The target is an NADP oxidoreductase from Rothia.

Target sequence: MKVSIIGAGKLGTALARLAVAAGHETLIHARPKPMLDIILGSLVPEAKLVSFEEAALADVMILAVPRTALDSFDFSLVRGIIIDATNPWEATGTVVESSALAGLSVPVVRTLNHIAYEELTSDSRVLNPHALPRAVAVVEAGEGTAAAADFVESLGFDAVVVQDDAAHLFEPDGRYFGAPLTAEELASL

Starting binder sequence: SRVYTEAERRQGFRDFFFPDDGAFGPSKATEDNLEEMLEILRSGSPDAPRRLRRLLKRLYFNDDSD

Structure prediction before any mutation:
């Protein structure tokens, strides 16, 4: 599928690597910075740097920027689903909504925020076929939840849908934020 | 192709290694790794792109491939 990633920091670069390895057409949008072209060309040469407008046409857009940067984008342009992998570092085991993502006409699904960027590459069975199975929580969001779960599975993880009353466990300082769980362990929550 | 000054190279690598980018996870990179990358580029060697790629992949993907 076509996947766009907003942000070219450590998380965004790791996600782009996974998306390419999974066989997705991979687009990156990031603000121009010194050395960005050399760094991305070294780490993810198969990905294409694009405008936000082109990234908004993807089937899946993954948000991998600081949460404070979300206000700089017009998400009404998005045609596919949004995966919110951003973190509100002020949270203390609570769900903190982003006003930038409120009221959109496309699904916004919270997932991939609670796994360290380094573990995305080491624990993905796409990049490391011998990695032990690792679960990733996908917060139930109605329409778009199944597509987000399928996308997480394509990256080499076991997607486990969690209900809203468990979502706080996967926020900063939440009990399972960063925890390497199996699908069985995660489903028993 | 884009040519970067030493100051731009240092800032670009610093922004990538030690960012406030909101990413969850510890940085493996050290100040010595930053200096190593600058030295690779400063060398002007024909293999500098390959050496840089290898170091970046090792630090962030645990991957030694070229």
């Amino acid at each position: 599928m076509k996947v766009s990633i907003i942000g070219a920091g450590k998380l965004g670069t790791a996600l782009a690597r996974l998306a390419v390895a999974a066989g997705h057409e991979t687009l990156i949008h990031a603000r121009p910075k010194p050395m960005l072209d050399i760094i991305l060309g070294s780490l993810v040469p198969e990905a294409k740097l694009v405008s936000f407008e082109e990234a908004a046409l993807a089937d899946v857009m993954i948000l991998a920027v600081p949460r404070t940067a979300l206000d700089s984008f017009d998400f009404s342009l998005v045609r596919g689903i949004i995966i919110d992998a951003t973190n509100p570092w002020e949270a203390t085991g609570t769900v903190v909504e982003s006003s930038a993502l409120a009221g959109l006409s496309v699904p916004v699904v919270r997932t991939l925020n609670h796994i360290a960027y380094e573990e995305l590459t080491s624990d993905s069975r796409v990049l490391n076929p011998h990695a032990l199975p690792r679960a990733v929580a996908v917060v139930e969001a109605g329409e778009g939840t199944a597509a987000a779960a399928d996308f997480v599975e394509s990256l080499g993880f076991d997607a486990v849908v969690v209900q809203d009353d468990a979502a706080h466990l996967f926020e900063p300082d939440g009990r399972y934020f960063g925890a390497p769980l199996t699908a069985e362990e995660l489903a028993s929550l | 192709s884009r040519v970067y000054t030493e100051a731009e190279r240092r800032q670009g690598f610093r922004d990538f290694f030690f960012p406030d980018d909101g990413a969850f996870g510890p940085s493996k990179a050290t100040e010595d790794n930053l200096e190593e990358m600058l030295e690779i580029l400063r060398s002007g060697s024909p293999d500098a792109p390959r050496r840089l790629r290898r170091l970046l992949k090792r630090l962030y993907f645990n991957d030694d491939s070229d």

Every structure and binding outcome here is a computed prediction, with no laboratory measurement behind it.

## Mutant 1: Gly25

The starting binder is the first template, the best design so far against which a mutant is judged. This mutant has aspartate in place of Gly25, a loop residue that grazes the target's Ala116 and Tyr117.

Predicted binding is reduced, and the change is dropped. Aspartate only brushes Tyr117, while the binder's Gly22 and Phe24 lose hold of target Trp89. The loop may need glycine's backbone freedom to seat its neighbors.

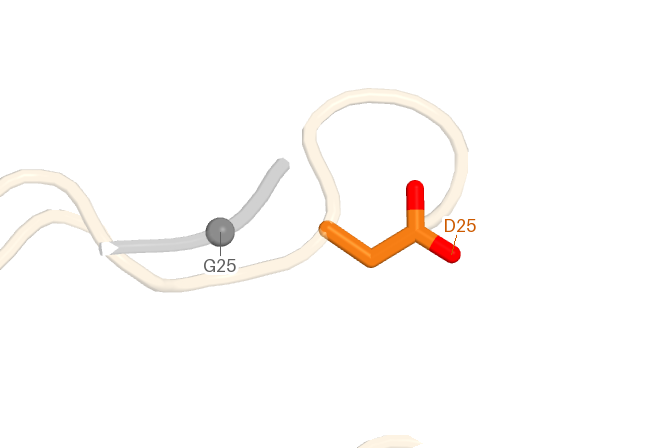
Aspartate in place of Gly25, with the old binder laid onto the new pose, the old residue gray and the new orange; target residues, blue in close-ups, are too distant to be drawn. In every panel, a dashed line is a polar contact in that particular model; only those that persist from model to model count as bonds in the text.

## Mutant 2: Arg9 and Phe16

The binder's first helix receives lysine in place of Arg9 and glutamate in place of Phe16. Arg9 rests on target Met35, and Phe16 on target Ile39 and Leu43.

The pair is computed to be strongly unfavorable, and the template stays. No reliable bound arrangement emerges. Putting a charge against two hydrophobic side chains is a plausible cause, though neither change is tested alone.

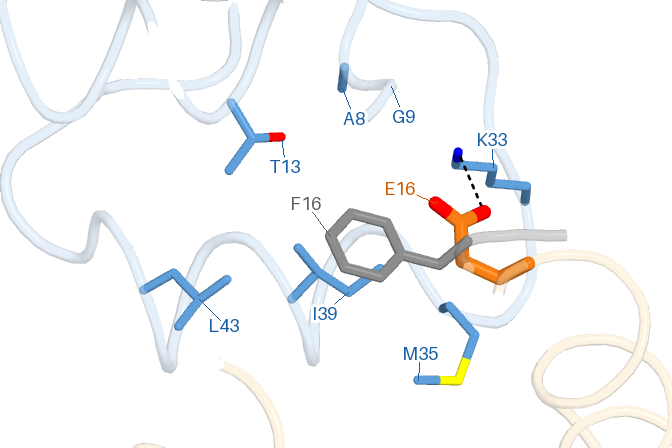
Glutamate in place of Phe16, with target residues including Met35, Ile39 and Leu43.

## Mutant 3: Tyr4 and Leu56

This mutant carries phenylalanine in place of Tyr4 and alanine in place of Leu56. Tyr4, in the opening loop, lies against the target's Pro34, Met35, Asp37 and Ile38, hydrogen bonding to Asp37 and the Met35 backbone. Leu56, in the third helix, meets target Leu43.

Predicted binding is greatly reduced, so both changes are discarded. The model cannot place the binder with confidence. Phenylalanine lacks tyrosine's hydroxyl and alanine lacks leucine's reach; either loss could be responsible.

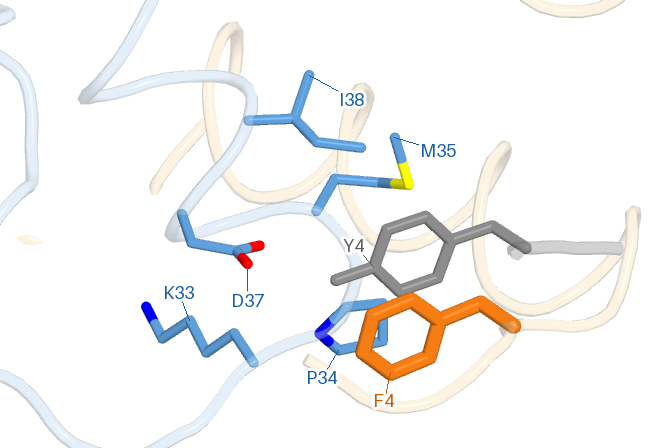
Phenylalanine in place of Tyr4, beside target Pro34, Met35, Asp37 and Ile38.

## Mutant 4: Lys57

The change is methionine in place of Lys57, a third-helix residue in slight contact with the target's Ser42 and Leu43.

Predicted binding is essentially unchanged, and the template keeps lysine. Methionine settles against target Arg17 and Leu43. Elsewhere, binder Asp21 forms a salt bridge with target Lys10 as binder Pro19 loses contact with it. Extra contacts need not bring a net gain.

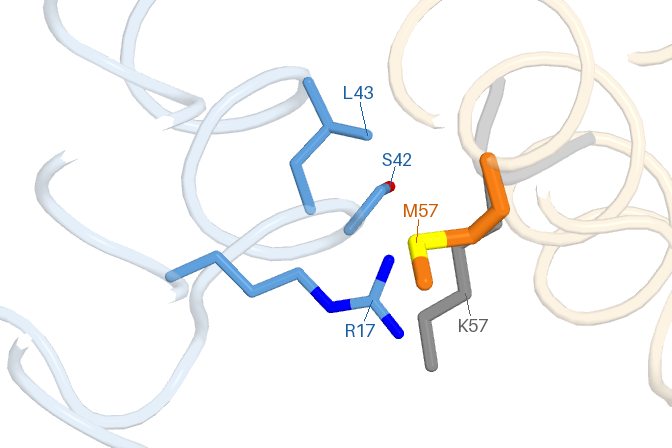
Methionine in place of Lys57, with target Arg17, Ser42 and Leu43.

## Mutant 5: Lys57

Next comes isoleucine in place of Lys57, at the same spot beside target Ser42 and Leu43.

The change is computed to be about neutral and is not kept. Isoleucine leans on target Arg17. Binder Phe16 gains contact with target Gly9 and Lys10, but binder Arg53 now sits near the like-charged Arg17. With three different side chains faring similarly, position 57 appears tolerant.

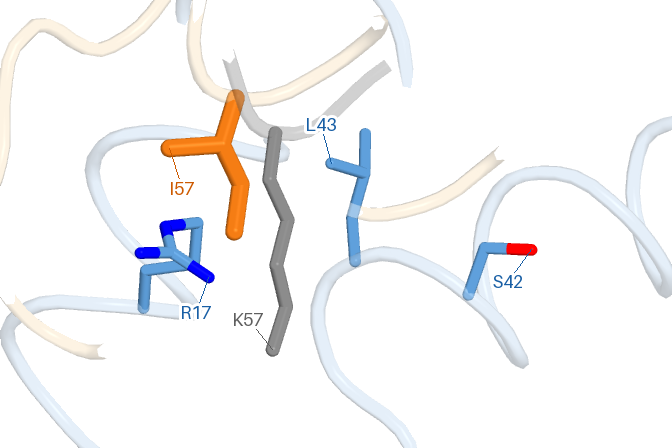
Isoleucine in place of Lys57, with target Arg17, Ser42 and Leu43.

## Mutant 6: Glu8

The first helix takes glycine in place of Glu8, which only skims the target's Pro34 and Met35.

This is computed to be unfavorable, and glutamate stays. The mutant's placement on the target is uncertain. Such faint contacts do not explain the loss, but glycine tends to destabilize helices and may loosen this one.

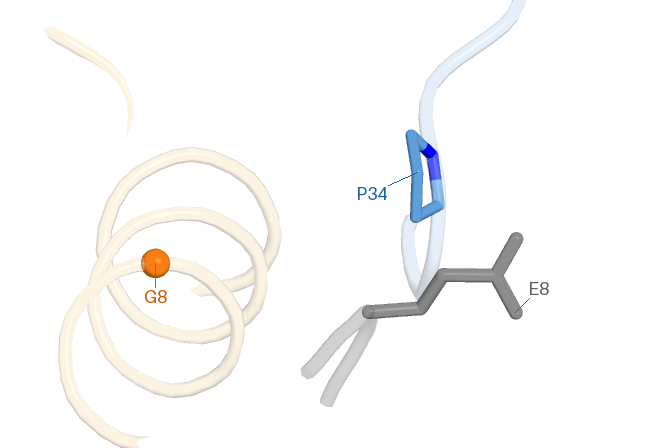
Glycine in place of Glu8, with the mutant laid onto the earlier design's pose near target Pro34.

## Mutant 7: Pro26

This mutant has glutamate in place of Pro26, a loop residue whose backbone hydrogen bonds to target Tyr117.

Predicted binding is improved, and the mutant becomes the template. The backbone at position 26 now bonds to both Tyr117 and Glu118 of the target. Binder Ser27 gains a hydrogen bond to target Lys10, although binder Phe61 slips off target Thr13 and Ala14. The benefit probably comes from removing proline, which restricts the backbone and has no amide hydrogen to donate.

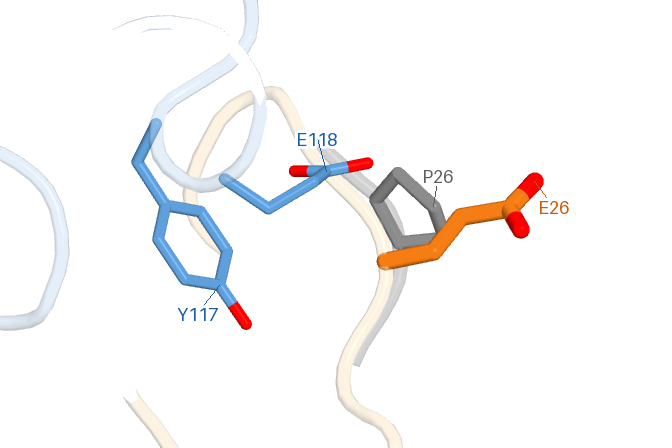
Glutamate in place of Pro26, alongside target Tyr117 and Glu118.

## Mutant 8: Tyr4 and Phe61

The binder receives glutamate in place of both Tyr4 and Phe61. Tyr4 covers the target's Pro34, Met35, Asp37 and Ile38 and hydrogen bonds to Asp37. Phe61, in the third helix, contacts target Arg17, Leu43 and Thr121.

Together the changes are computed to be highly unfavorable, and neither is kept. Glu4 touches Pro34 and bonds to the Met35 backbone, but loses Asp37 and Ile38. Glu61 forms a salt bridge with Arg17 while leaving Leu43 and Thr121. The new polar contacts apparently cannot repay the lost aromatic packing, though each position's share is unknown.

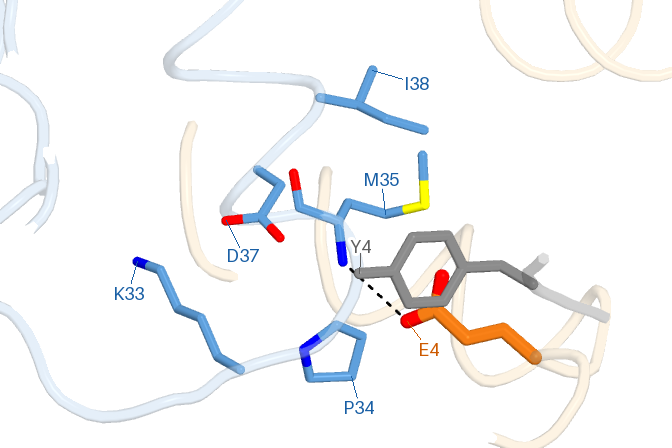
Glutamate in place of Tyr4, with target Pro34, Met35, Asp37 and Ile38.

## Mutant 9: Ser1 and Phe24

The changes are glutamine in place of Ser1 and proline in place of Phe24. Ser1 hardly reaches target Asp37. Phe24, in a loop, nestles among the target's Trp89, His114, Ile115, Ala116, Phe177 and Gly178, with a backbone hydrogen bond to the Tyr117 backbone.

Predicted binding is reduced, leaving the template as it is. Gln1 finds no lasting partner. Pro24 keeps the backbone bond but packs against only Ala116 and Phe177, and binder Glu26 loses its bond to target Glu118. An underfilled pocket is the likelier cause, although the changes are not separated.

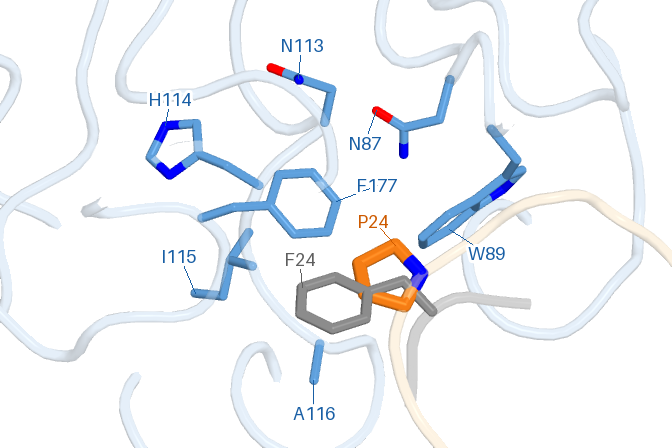
Proline in place of Phe24, with target residues including Trp89, His114, Ala116 and Phe177.

## Mutant 10: Pro19

This mutant carries valine in place of Pro19, a loop residue that in the template lightly touches target Lys10.

The change is computed to be favorable and joins the template. The backbones of binder Val19 and Phe16 hydrogen bond to Lys10, and binder Asp21 adds a salt bridge and a bond to its backbone. Binder Phe17 and Ser27 give up their bonds to that lysine. Without proline's constraint, the loop may fit around it better.

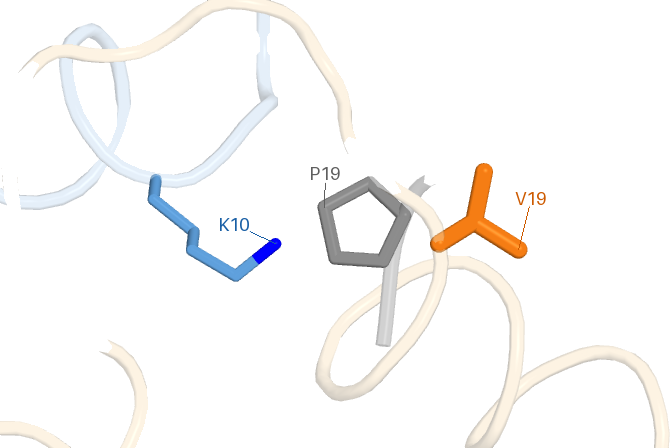
Valine in place of Pro19, next to target Lys10.

## Mutant 11: Phe61

The third helix takes methionine in place of Phe61, which lies against the target's Arg17, Leu43 and Thr121.

Predicted binding is about the same, and phenylalanine is retained. Methionine reaches the same residues, suggesting that this site needs hydrophobic bulk more than an aromatic ring.

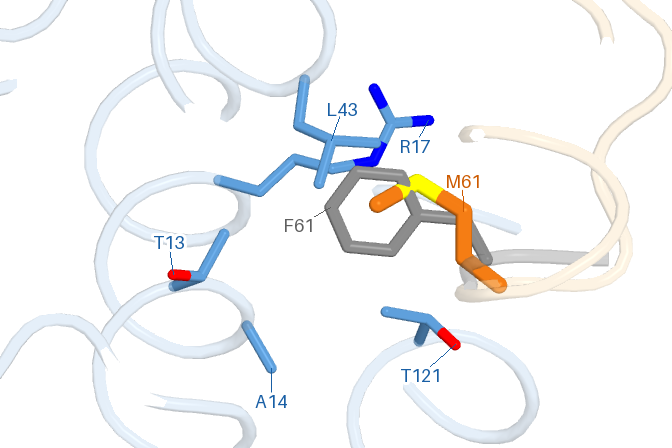
Methionine in place of Phe61, with target residues including Arg17, Leu43 and Thr121.

## Mutant 12: Glu26 and Asp63

Here the binder has methionine in place of Glu26 and tryptophan in place of Asp63, both in loops. The Glu26 backbone bonds to target Tyr117 and Glu118, and Asp63 forms a salt bridge with target Arg17.

The pair leaves predicted binding roughly unchanged and is not adopted. Met26 keeps the same bonds, consistent with a position that works through its backbone. Trp63 makes no stable contact, so the salt bridge seems dispensable, unless the two changes offset each other.

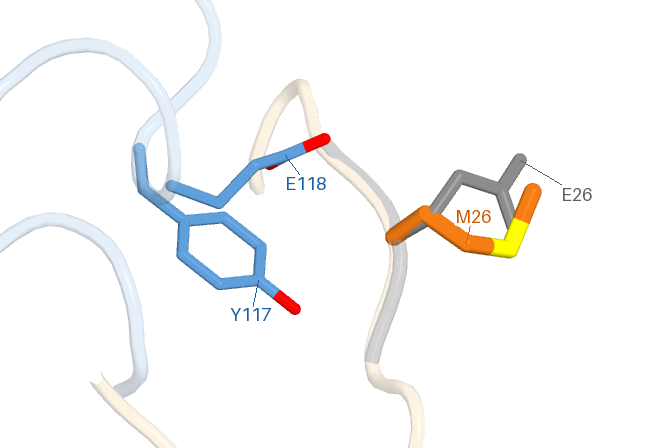
Methionine in place of Glu26, alongside target Tyr117 and Glu118.

## Mutant 13: Gln11 and Tyr60

The changes are glutamate in place of Gln11 and alanine in place of Tyr60. Gln11, in the first helix, has no consistent target contact. Tyr60, in the third, presses against the target's Lys10, Thr13, Leu43 and Tyr117 and hydrogen bonds to the backbones of Lys10 and Ala14.

Predicted binding is improved, and both changes enter the template. Glu11 stays clear of the target, and Ala60 touches only Leu43. New packing appears elsewhere: binder Phe16 on Lys10, binder Ala23 on Tyr117 and binder Lys57 on Leu43. Removing a bulky ring may let these residues settle closer, but Glu11 could also contribute through charge or helix stability.

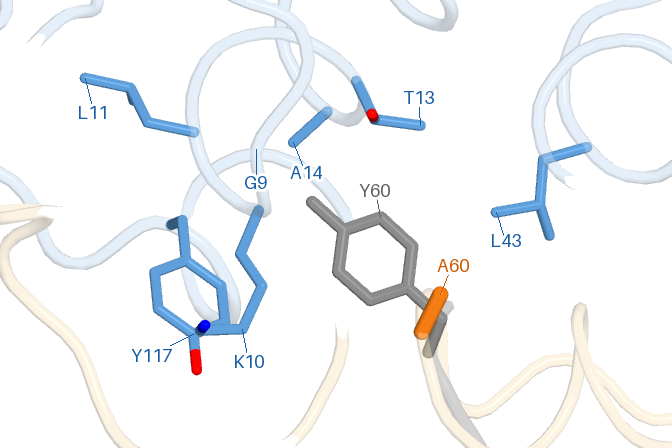
Alanine in place of Tyr60, with target residues including Lys10, Thr13, Leu43 and Tyr117.

## Mutant 14: Leu56

This mutant has lysine in place of Leu56, the third-helix residue resting on target Leu43.

The change is computed to be strongly unfavorable and is set aside. Lysine hydrogen bonds to target Ser42 instead of packing on Leu43. Contacts shift farther away too, including loss of the salt bridge from binder Asp21 to target Lys10. A charged side chain probably suits this hydrophobic patch poorly. The result also fits the loss in mutant 3, which included alanine here.

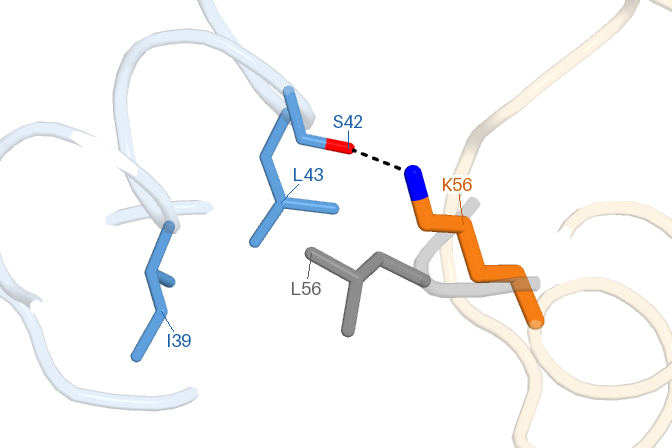
Lysine in place of Leu56, with target Ile39, Ser42 and Leu43.

## Mutant 15: Phe13

The first helix receives leucine in place of Phe13, which sits on the target's Met35 and Ile39.

Predicted binding holds about level, so the template keeps phenylalanine. Leucine covers the same residues, and binder Asp15 gains contact with target Lys33. A somewhat smaller hydrophobic side chain seems sufficient.

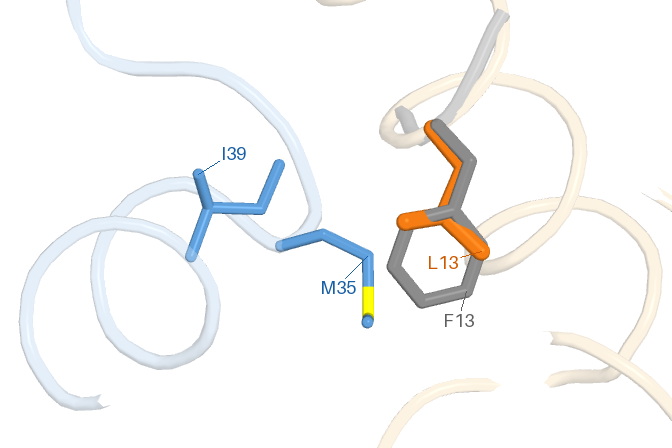
Leucine in place of Phe13, against target Met35 and Ile39.

## Mutant 16: Phe61

The change is arginine in place of Phe61, which in this template contacts the target's Thr13, Ala14, Arg17, Leu43 and Thr121.

Predicted binding is reduced, and phenylalanine stays. Arg61 makes only a backbone hydrogen bond to Thr121, and binder Asp63 loses its salt bridge with Arg17. Lost hydrophobic packing is the likely cause, perhaps compounded by repulsion from Arg17.

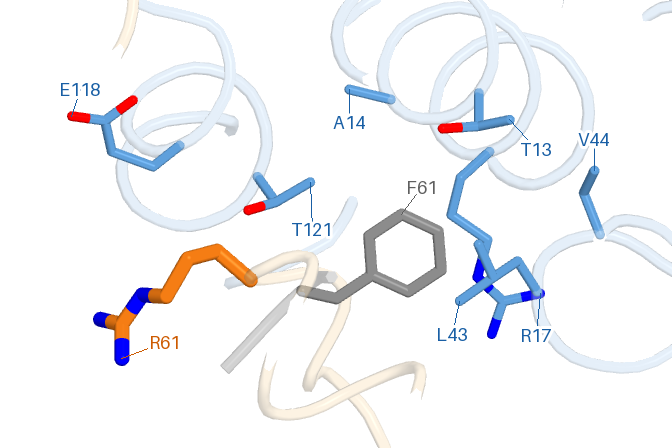
Arginine in place of Phe61, with target residues including Thr13, Ala14, Arg17, Leu43 and Thr121.

## What the target favors

The best design is mutant 13, with glutamate in place of Gln11, valine in place of Pro19, glutamate in place of Pro26 and alanine in place of Tyr60. Its predicted binding is greatly improved over the start, and its interface is modelled with confidence.

Final binder sequence: SRVYTEAERREGFRDFFFVDDGAFGESKATEDNLEEMLEILRSGSPDAPRRLRRLLKRLAFNDDSD

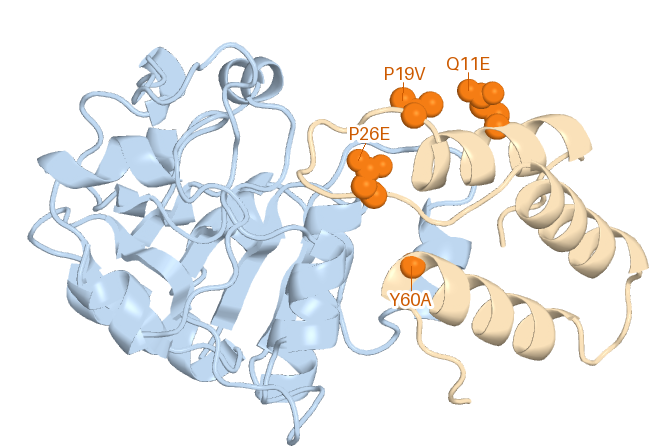
The whole final complex, with the target pale blue, the binder pale orange and side chains that differ from the start as orange spheres.

The predictions favor hydrophobic cover for the target's Met35, Ile39 and Leu43. The binder supplies it through phenylalanine or leucine at position 13, phenylalanine at 16, leucine at 56, and phenylalanine or methionine at 61. Binder Tyr4 against target Pro34 to Asp37, and binder Phe24 in the pocket by target Trp89 and Phe177, also appear worth keeping. The evidence for positions 4, 16 and 24 comes only from paired changes.

In the binder's long loop, the predictions favor glycine at 25 and replacing the prolines at 19 and 26, so that the backbone can bond to target Lys10, Tyr117 and Glu118. Binder Asp21 complements the charge of Lys10. Alanine at 60 is favored in combination with glutamate at 11, while position 57, and probably 63, allows more freedom.

The changes to avoid, on these predictions, are glycine at helical position 8, shrinking the side chain at 24, and charged residues at the packing positions, especially 56 and 61, even when they offer a new hydrogen bond or salt bridge.